Scientist: Which surface of the target, a polyketide cyclase from Actinomycetota, does this 80-residue minibinder cover?

The target sequence is: MRSNHIAMSLVINVPIEKVWAALADWESQGEWMLQTTVEVTSEIREGVGTSIAAFTGIGKFGIIDHMSVTSWNPPHVCDVIHTGKIIRGTGRFKLTSLSAQSTRFDWSEEILAPRAIFLLIAPGLYAGVRISLSALRRQLHQRK

The starting binder is: QEDDDDDDDEEDIIIALILLPLIQDVGIFKRVENNLAGDDDDDDDDDEDERRIAKISKRFFRKHLRLFIKLLKRKRRRRR

Predicted starting complex, target first:
């Protein structure tokens, strides 16, 4: 098991505060994430110490991703640690205001996996994240 | 005083990691097949990108599926 890096960026033409609000609404992320439902499992629902479970599957068959928020700097940065058995590592989303109506979104993960396995699955992970982030962008462009 | 066999746990983790893009691919295929006329013209670039991604995902889906099945068969044989 080694740490493997994957990252992606896109521009969303809405103000940074609206992008942040959509990302911080953890349980609504299932609206745009592929095959995923998200549950906040802690009593607090935002900020450091928030616990999140994301289930990616078909019906009841799938994979659960357990996370805890380790850094919380609205409206710019959120860091998580993946605490489950299957998915382990760290994640970050970072927002940068490009203008009053435009935001750069940077997504990144460090994932523990054998390097050969990660290289095999990385194109699929890129594709899934790209489709999910495009759906988020579309959702945000429609509801300013 | 022996610990549980960590090799089985690591193999299960690897199998699950390979499963993840397979599940995501199913979602991509569904989204492209449900390519509904309903979004504005502003979303045309995203629709084209999604269609391109789906073609690429279709090519790699068989590779990931074959490896997943191979590892499941290997695990089943080891337990006999």

Colleague: Its two helices cover a largely hydrophobic patch formed by the target's helical stretch from Ile117 to Arg138 and nearby strands and loops, with arginines along one edge. All structures and outcomes here are computed predictions, not measurements.

Scientist: Each step builds on the baseline, the best binder so far. What comes of swapping isoleucine 18 to leucine, leucine 19 to tryptophan and isoleucine 23 to leucine?

Colleague: The variant ranks far worse and is dropped. In the first helix, Leu19 originally lies against target Phe61 and Ile63, and Ile23 against target Gln35, Thr56 and Gly57. Tryptophan may be too bulky, but the variant cannot be placed reliably, so the cause is uncertain.

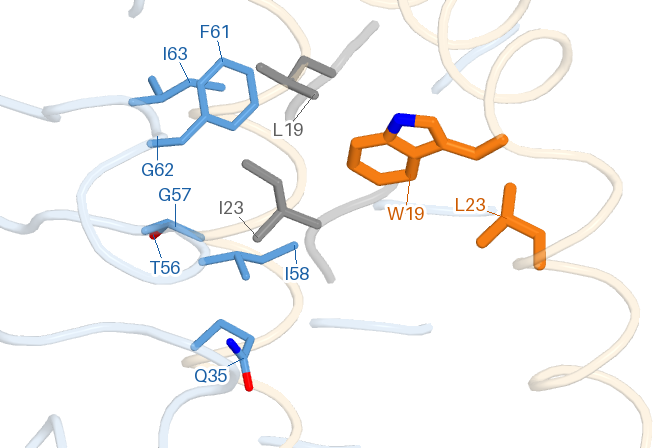
Isoleucine 23 to leucine and leucine 19 to tryptophan, overlaid on the earlier pose, with old side chains gray, new ones orange and target residues, including Thr56 and Phe61, blue. Here and below, any dashes link polar atoms that lie close in one sampled model; the text goes by what most predictions agree on, which may be fewer bonds.

Scientist: And leucine 20 to tyrosine, aspartate 49 to glutamate and histidine 64 to asparagine?

Colleague: A predicted gain, making a new baseline. Tyr20 keeps leucine's contacts with target Thr56, Ile63 and Leu125 and also reaches Ile87. In the second helix, position 49 loses its salt bridge to target Arg130, and 64 its hydrogen bond to the target's Leu120 backbone. The ring's wider reach may outweigh those losses, though no swap is isolated.

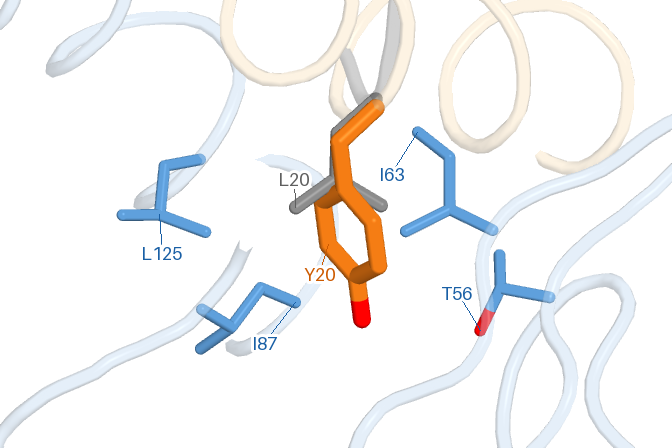
Leucine 20 to tyrosine, with target Thr56, Ile63, Ile87 and Leu125.

Scientist: What about phenylalanine 60 to tyrosine?

Colleague: It ranks about the same, so phenylalanine stays. Tyr60 rests on target Pro123, where Phe60 has no consistent contact, but that brings no evident benefit.

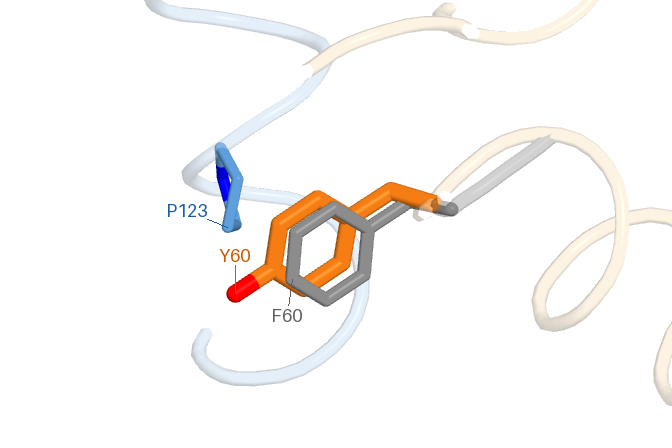
Phenylalanine 60 to tyrosine, beside target Pro123.

Scientist: Arginine 31 to lysine, aspartate 47 to glutamate and isoleucine 53 to methionine?

Colleague: Roughly level by the score, and the baseline holds. Lys31 gives up arginine's hydrogen bond to the target's Trp32 backbone, touches Ile131 instead of Leu34 and approaches the like-charged Arg138. Met53 adds target Tyr126 to its neighbours, while position 47 stays peripheral. Gains and losses may cancel.

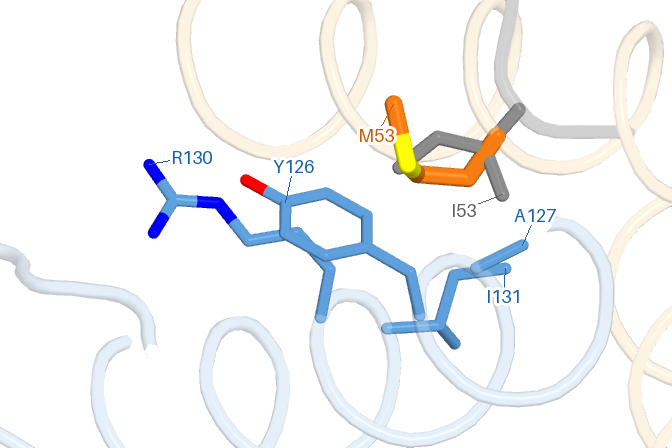
Isoleucine 53 to methionine, with target Tyr126, Ala127, Arg130 and Ile131.

Scientist: How do leucine 19 to arginine, glutamate 50 to arginine and leucine 67 to phenylalanine fare?

Colleague: They bring a large predicted loss and are discarded. No dependable binding geometry emerges, but the old contacts suggest two problems. Arg19 would put a charge against hydrophobic target Phe61 and Ile63, and Arg50 would turn a salt bridge with target Arg138 into repulsion.

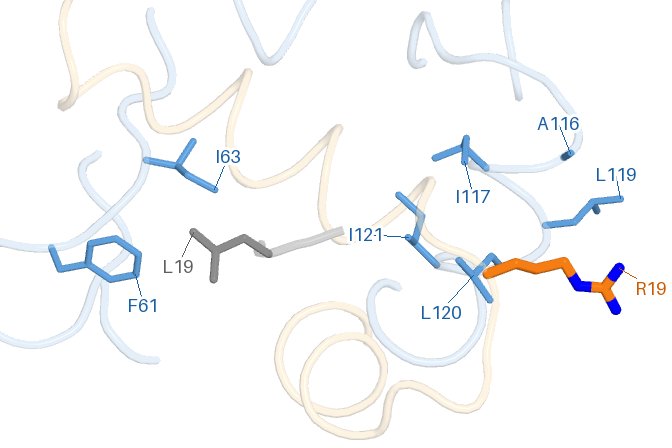
Leucine 19 to arginine, overlaid on the earlier pose, near target Phe61, Ile63 and Leu120.

Scientist: What does aspartate 25 to phenylalanine do?

Colleague: This swap is predicted to stabilize the complex, and it joins the baseline. Asp25 has no steady partner, whereas Phe25 lies over target Gly124. Glycine has no side chain, so it probably leaves a flat spot on the helix that a ring can cover.

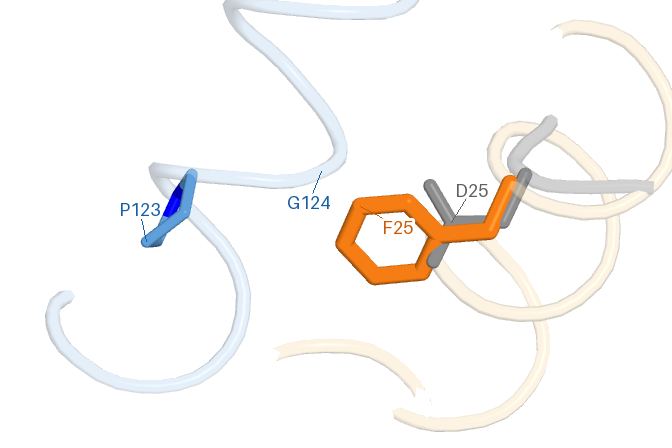
Aspartate 25 to phenylalanine, with target Pro123 and Gly124.

Scientist: And asparagine 35 to arginine?

Colleague: The ranking is essentially unchanged, so the baseline stands. Asn35 only grazes target Arg138, while Arg35 lies against it. Repulsion between the positive charges may offset the extra contact.

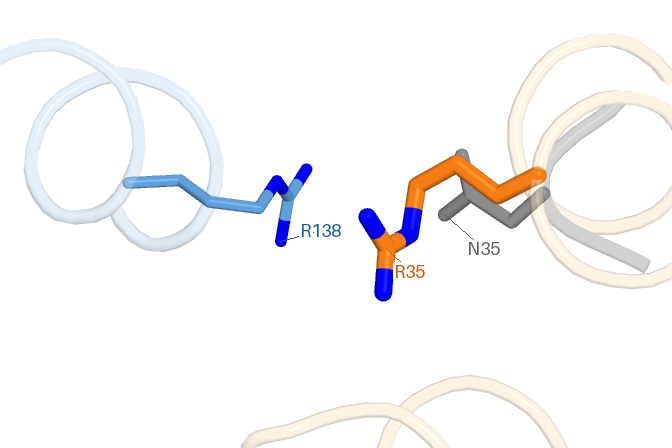
Asparagine 35 to arginine, beside target Arg138.

Scientist: Glycine 27 to leucine, arginine 31 to isoleucine and aspartate 47 to arginine?

Colleague: Far inferior by the score, so none is kept. Leu27 settles against target Leu34 and Gln35, but binder Ile23 loses its contact with that glutamine. Ile31 cannot make the side-chain hydrogen bond to target Trp32, and Arg47 brings positive charge near target Arg138. Any of these could contribute.

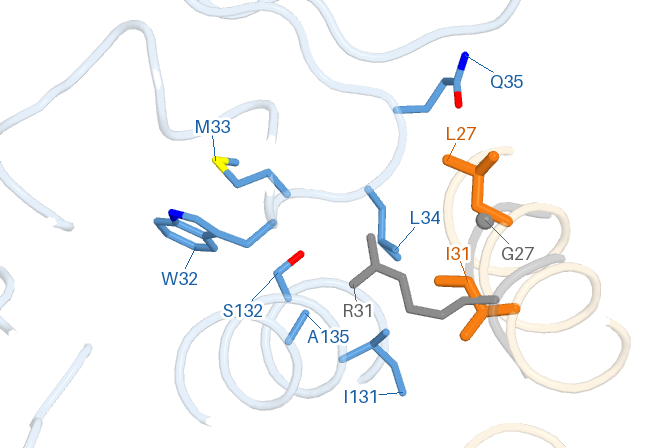
Arginine 31 to isoleucine and glycine 27 to leucine, with target Trp32, Leu34 and Gln35.

Scientist: What about glutamate 10 to phenylalanine, proline 21 to serine and asparagine 35 to arginine?

Colleague: Predicted affinity increases, and all three enter the baseline. Phe10 reaches target Met1 and Pro114, where glutamate has no lasting contact. Ser21 keeps target Ile121 but leaves Gly124, and removing proline may relax the helix. Arg35 again meets target Arg138. Since it makes little difference alone, the other swaps are likelier contributors.

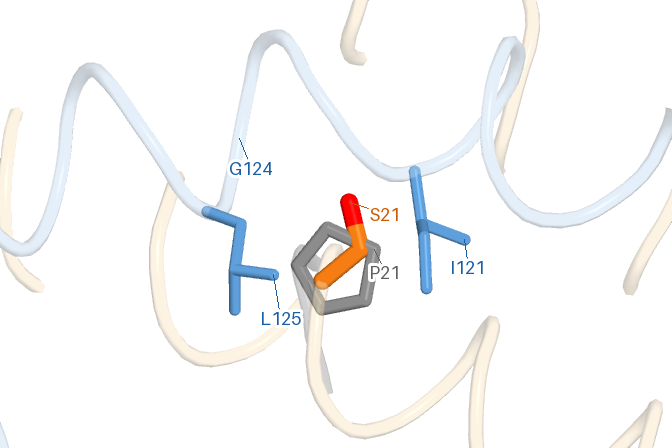
Proline 21 to serine, with target Ile121, Gly124 and Leu125.

Scientist: Isoleucine 14 to tyrosine, tyrosine 20 to leucine and arginine 31 to methionine?

Colleague: This step is predicted to destabilize the complex greatly and is set aside. Positions 14 and 20 keep their partners, but Met31 loses target Trp32 and Leu34. Binder Asp9 also loses a salt bridge to target Lys85, and Phe10 leaves target Pro114. The earlier Lys31 variant lacks the Trp32 bond at no net cost, so that bond alone is an incomplete explanation.

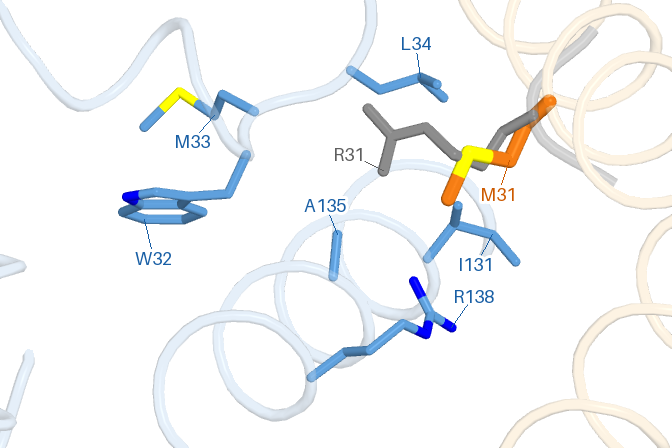
Arginine 31 to methionine, with target Trp32, Leu34, Ile131 and Arg138.

Scientist: How does alanine 16 to glycine compare?

Colleague: It ranks about level, and alanine remains. Losing the methyl group loosens contact with target Ile86, perhaps offset by changes elsewhere, including a salt bridge from binder Asp12 to target Lys85.

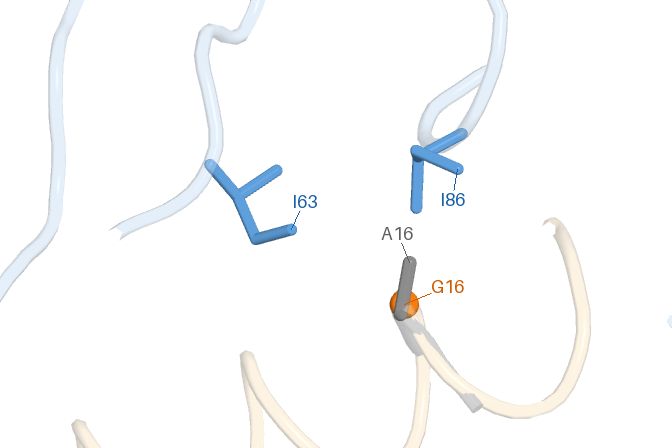
Alanine 16 to glycine, with target Ile63 and Ile86.

Scientist: Glutamate 11 to leucine?

Colleague: Predicted affinity hardly moves, and the swap is not kept. Neither side chain engages the target from this first-helix position, so the added hydrophobic surface seemingly goes unused.

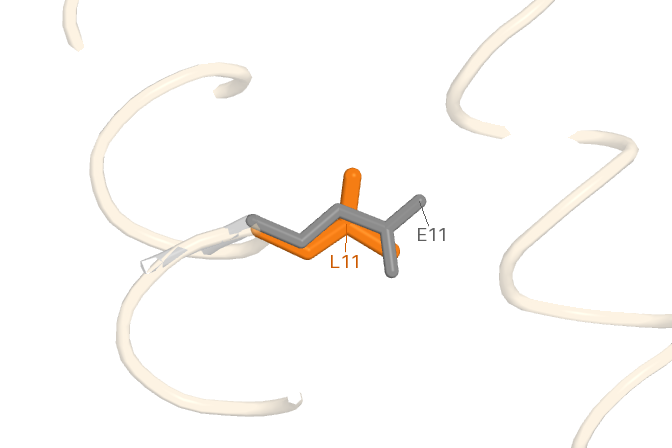
Glutamate 11 to leucine, with no target residue close enough to draw.

Scientist: Glutamate 2 to aspartate?

Colleague: Comparable by the score, leaving the baseline as it is. The charge is conserved, and this loop position has no steady target contact either way.

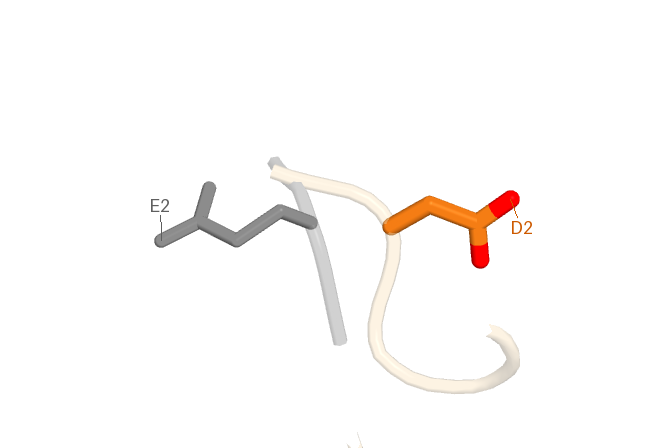
Glutamate 2 to aspartate, with no target residue in view.

Scientist: And arginine 79 to serine?

Colleague: Neither a predicted gain nor a loss, so arginine stays. This loop residue is also off the interface. The salt bridge that binder Glu49 now makes with target Arg130 disappears in the variant, which suggests it is dispensable.

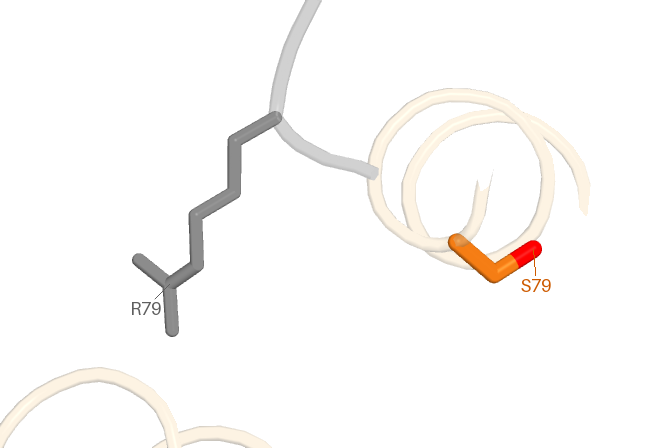
Arginine 79 to serine, with the old binder overlaid on the new pose and no target residue nearby.

Scientist: What follows from glutamate 49 to lysine, serine 57 to threonine and asparagine 64 to aspartate?

Colleague: Predicted affinity decreases, and the baseline is retained. Lys49 forfeits the bridge to target Arg130, while position 57 still only brushes target Ala127. In this baseline Asn64 hydrogen-bonds to the target's Leu120 backbone, and Asp64 does not. A carboxylate, unable to donate that bond, may sit poorly against a hydrophobic residue.

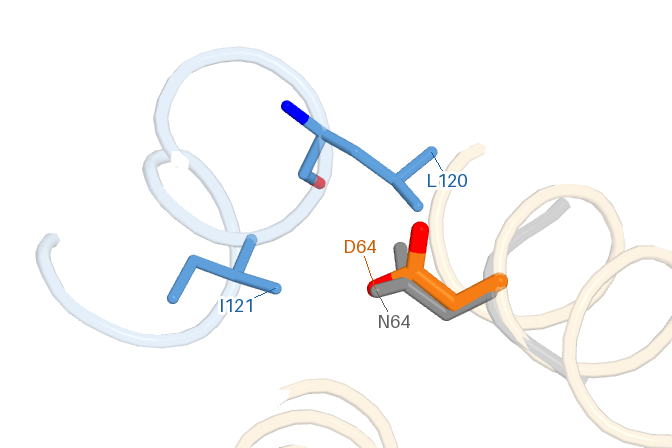
Asparagine 64 to aspartate, with target Leu120 and Ile121.

Scientist: Isoleucine 14 to methionine, phenylalanine 60 to lysine and asparagine 64 to tyrosine?

Colleague: That combination ranks worse and is dropped. Tyr64 preserves the bond to target Leu120, and Lys60 still touches target Pro123, though a charged chain may suit proline less than a ring does. Binder Met14 and Phe10 both lose target Pro114, so thinner hydrophobic contact there may also matter.

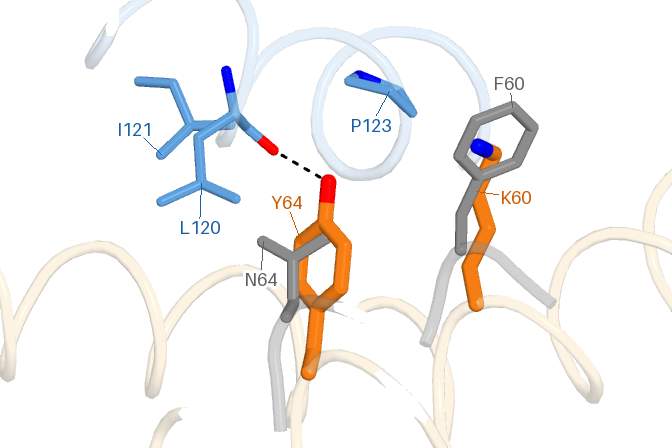
Asparagine 64 to tyrosine and phenylalanine 60 to lysine, with target Leu120, Ile121 and Pro123.

Scientist: Leucine 19 to methionine, tyrosine 20 to glutamine and serine 21 to valine?

Colleague: About even by the score, so nothing carries forward. Gln20 loses target Ile87, while Met19 sits more fully on target Ile63 and Val21 adds target Gly124. These shifts plausibly balance.

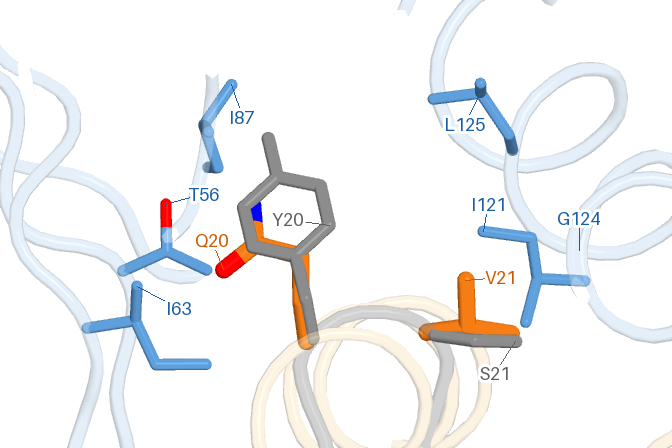
Tyrosine 20 to glutamine and serine 21 to valine, with target Thr56, Ile63, Ile87, Ile121 and Gly124.

Scientist: And alanine 16 to methionine, isoleucine 23 to asparagine and asparagine 64 to isoleucine?

Colleague: Predicted affinity decreases sharply, and the baseline stays. Met16 adds target Ile63, but Asn23 keeps only target Gly57, losing Gln35, Thr56 and Ile58. Ile64 drops the hydrogen bond to target Leu120. Poorer coverage of the target's strand is a plausible cause, though the swaps cannot be separated.

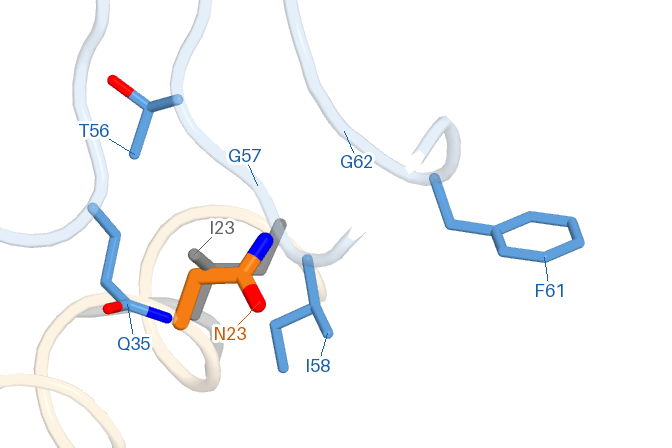
Isoleucine 23 to asparagine, with target Gln35, Thr56, Gly57 and Ile58.

Scientist: Which design is best overall?

Colleague: The standing baseline, which ranks far better than the start and has a confidently predicted interface. It carries Phe10, Tyr20, Ser21, Phe25, Arg35, Glu49 and Asn64.

Its sequence is: QEDDDDDDDFEDIIIALILYSLIQFVGIFKRVENRLAGDDDDDDDDDEEERRIAKISKRFFRKNLRLFIKLLKRKRRRRR

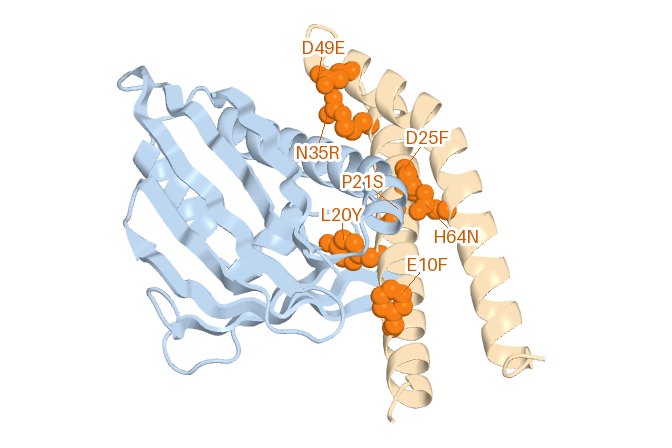
The whole final complex, target pale blue and binder pale orange, with side chains that differ from the start as orange spheres.

Scientist: So what does this target want from a binder?

Colleague: The predictions favor broad hydrophobic coverage from the first helix. The clearest case is an aromatic ring at binder position 25, over target Pro123 and Gly124. Combined swaps suggest, less firmly, hydrophobic residues at 10 and 14 near target Pro114, tyrosine at 20 against target Ile63 and Ile87, and isoleucine at 23 on the target's strand.

At the margins, they favor a long positive side chain at binder position 31, a hydrogen-bond donor at 64 for the target's Leu120 backbone, and acids at 46 and 50 facing target Arg137 and Arg138. The swaps at 2, 11 and 79 matter little. On the evidence of combined swaps only, they disfavor tryptophan or arginine at 19, asparagine at 23, nonpolar residues at 31, and positive charges at 47, 49 or 50, opposite the target's arginines.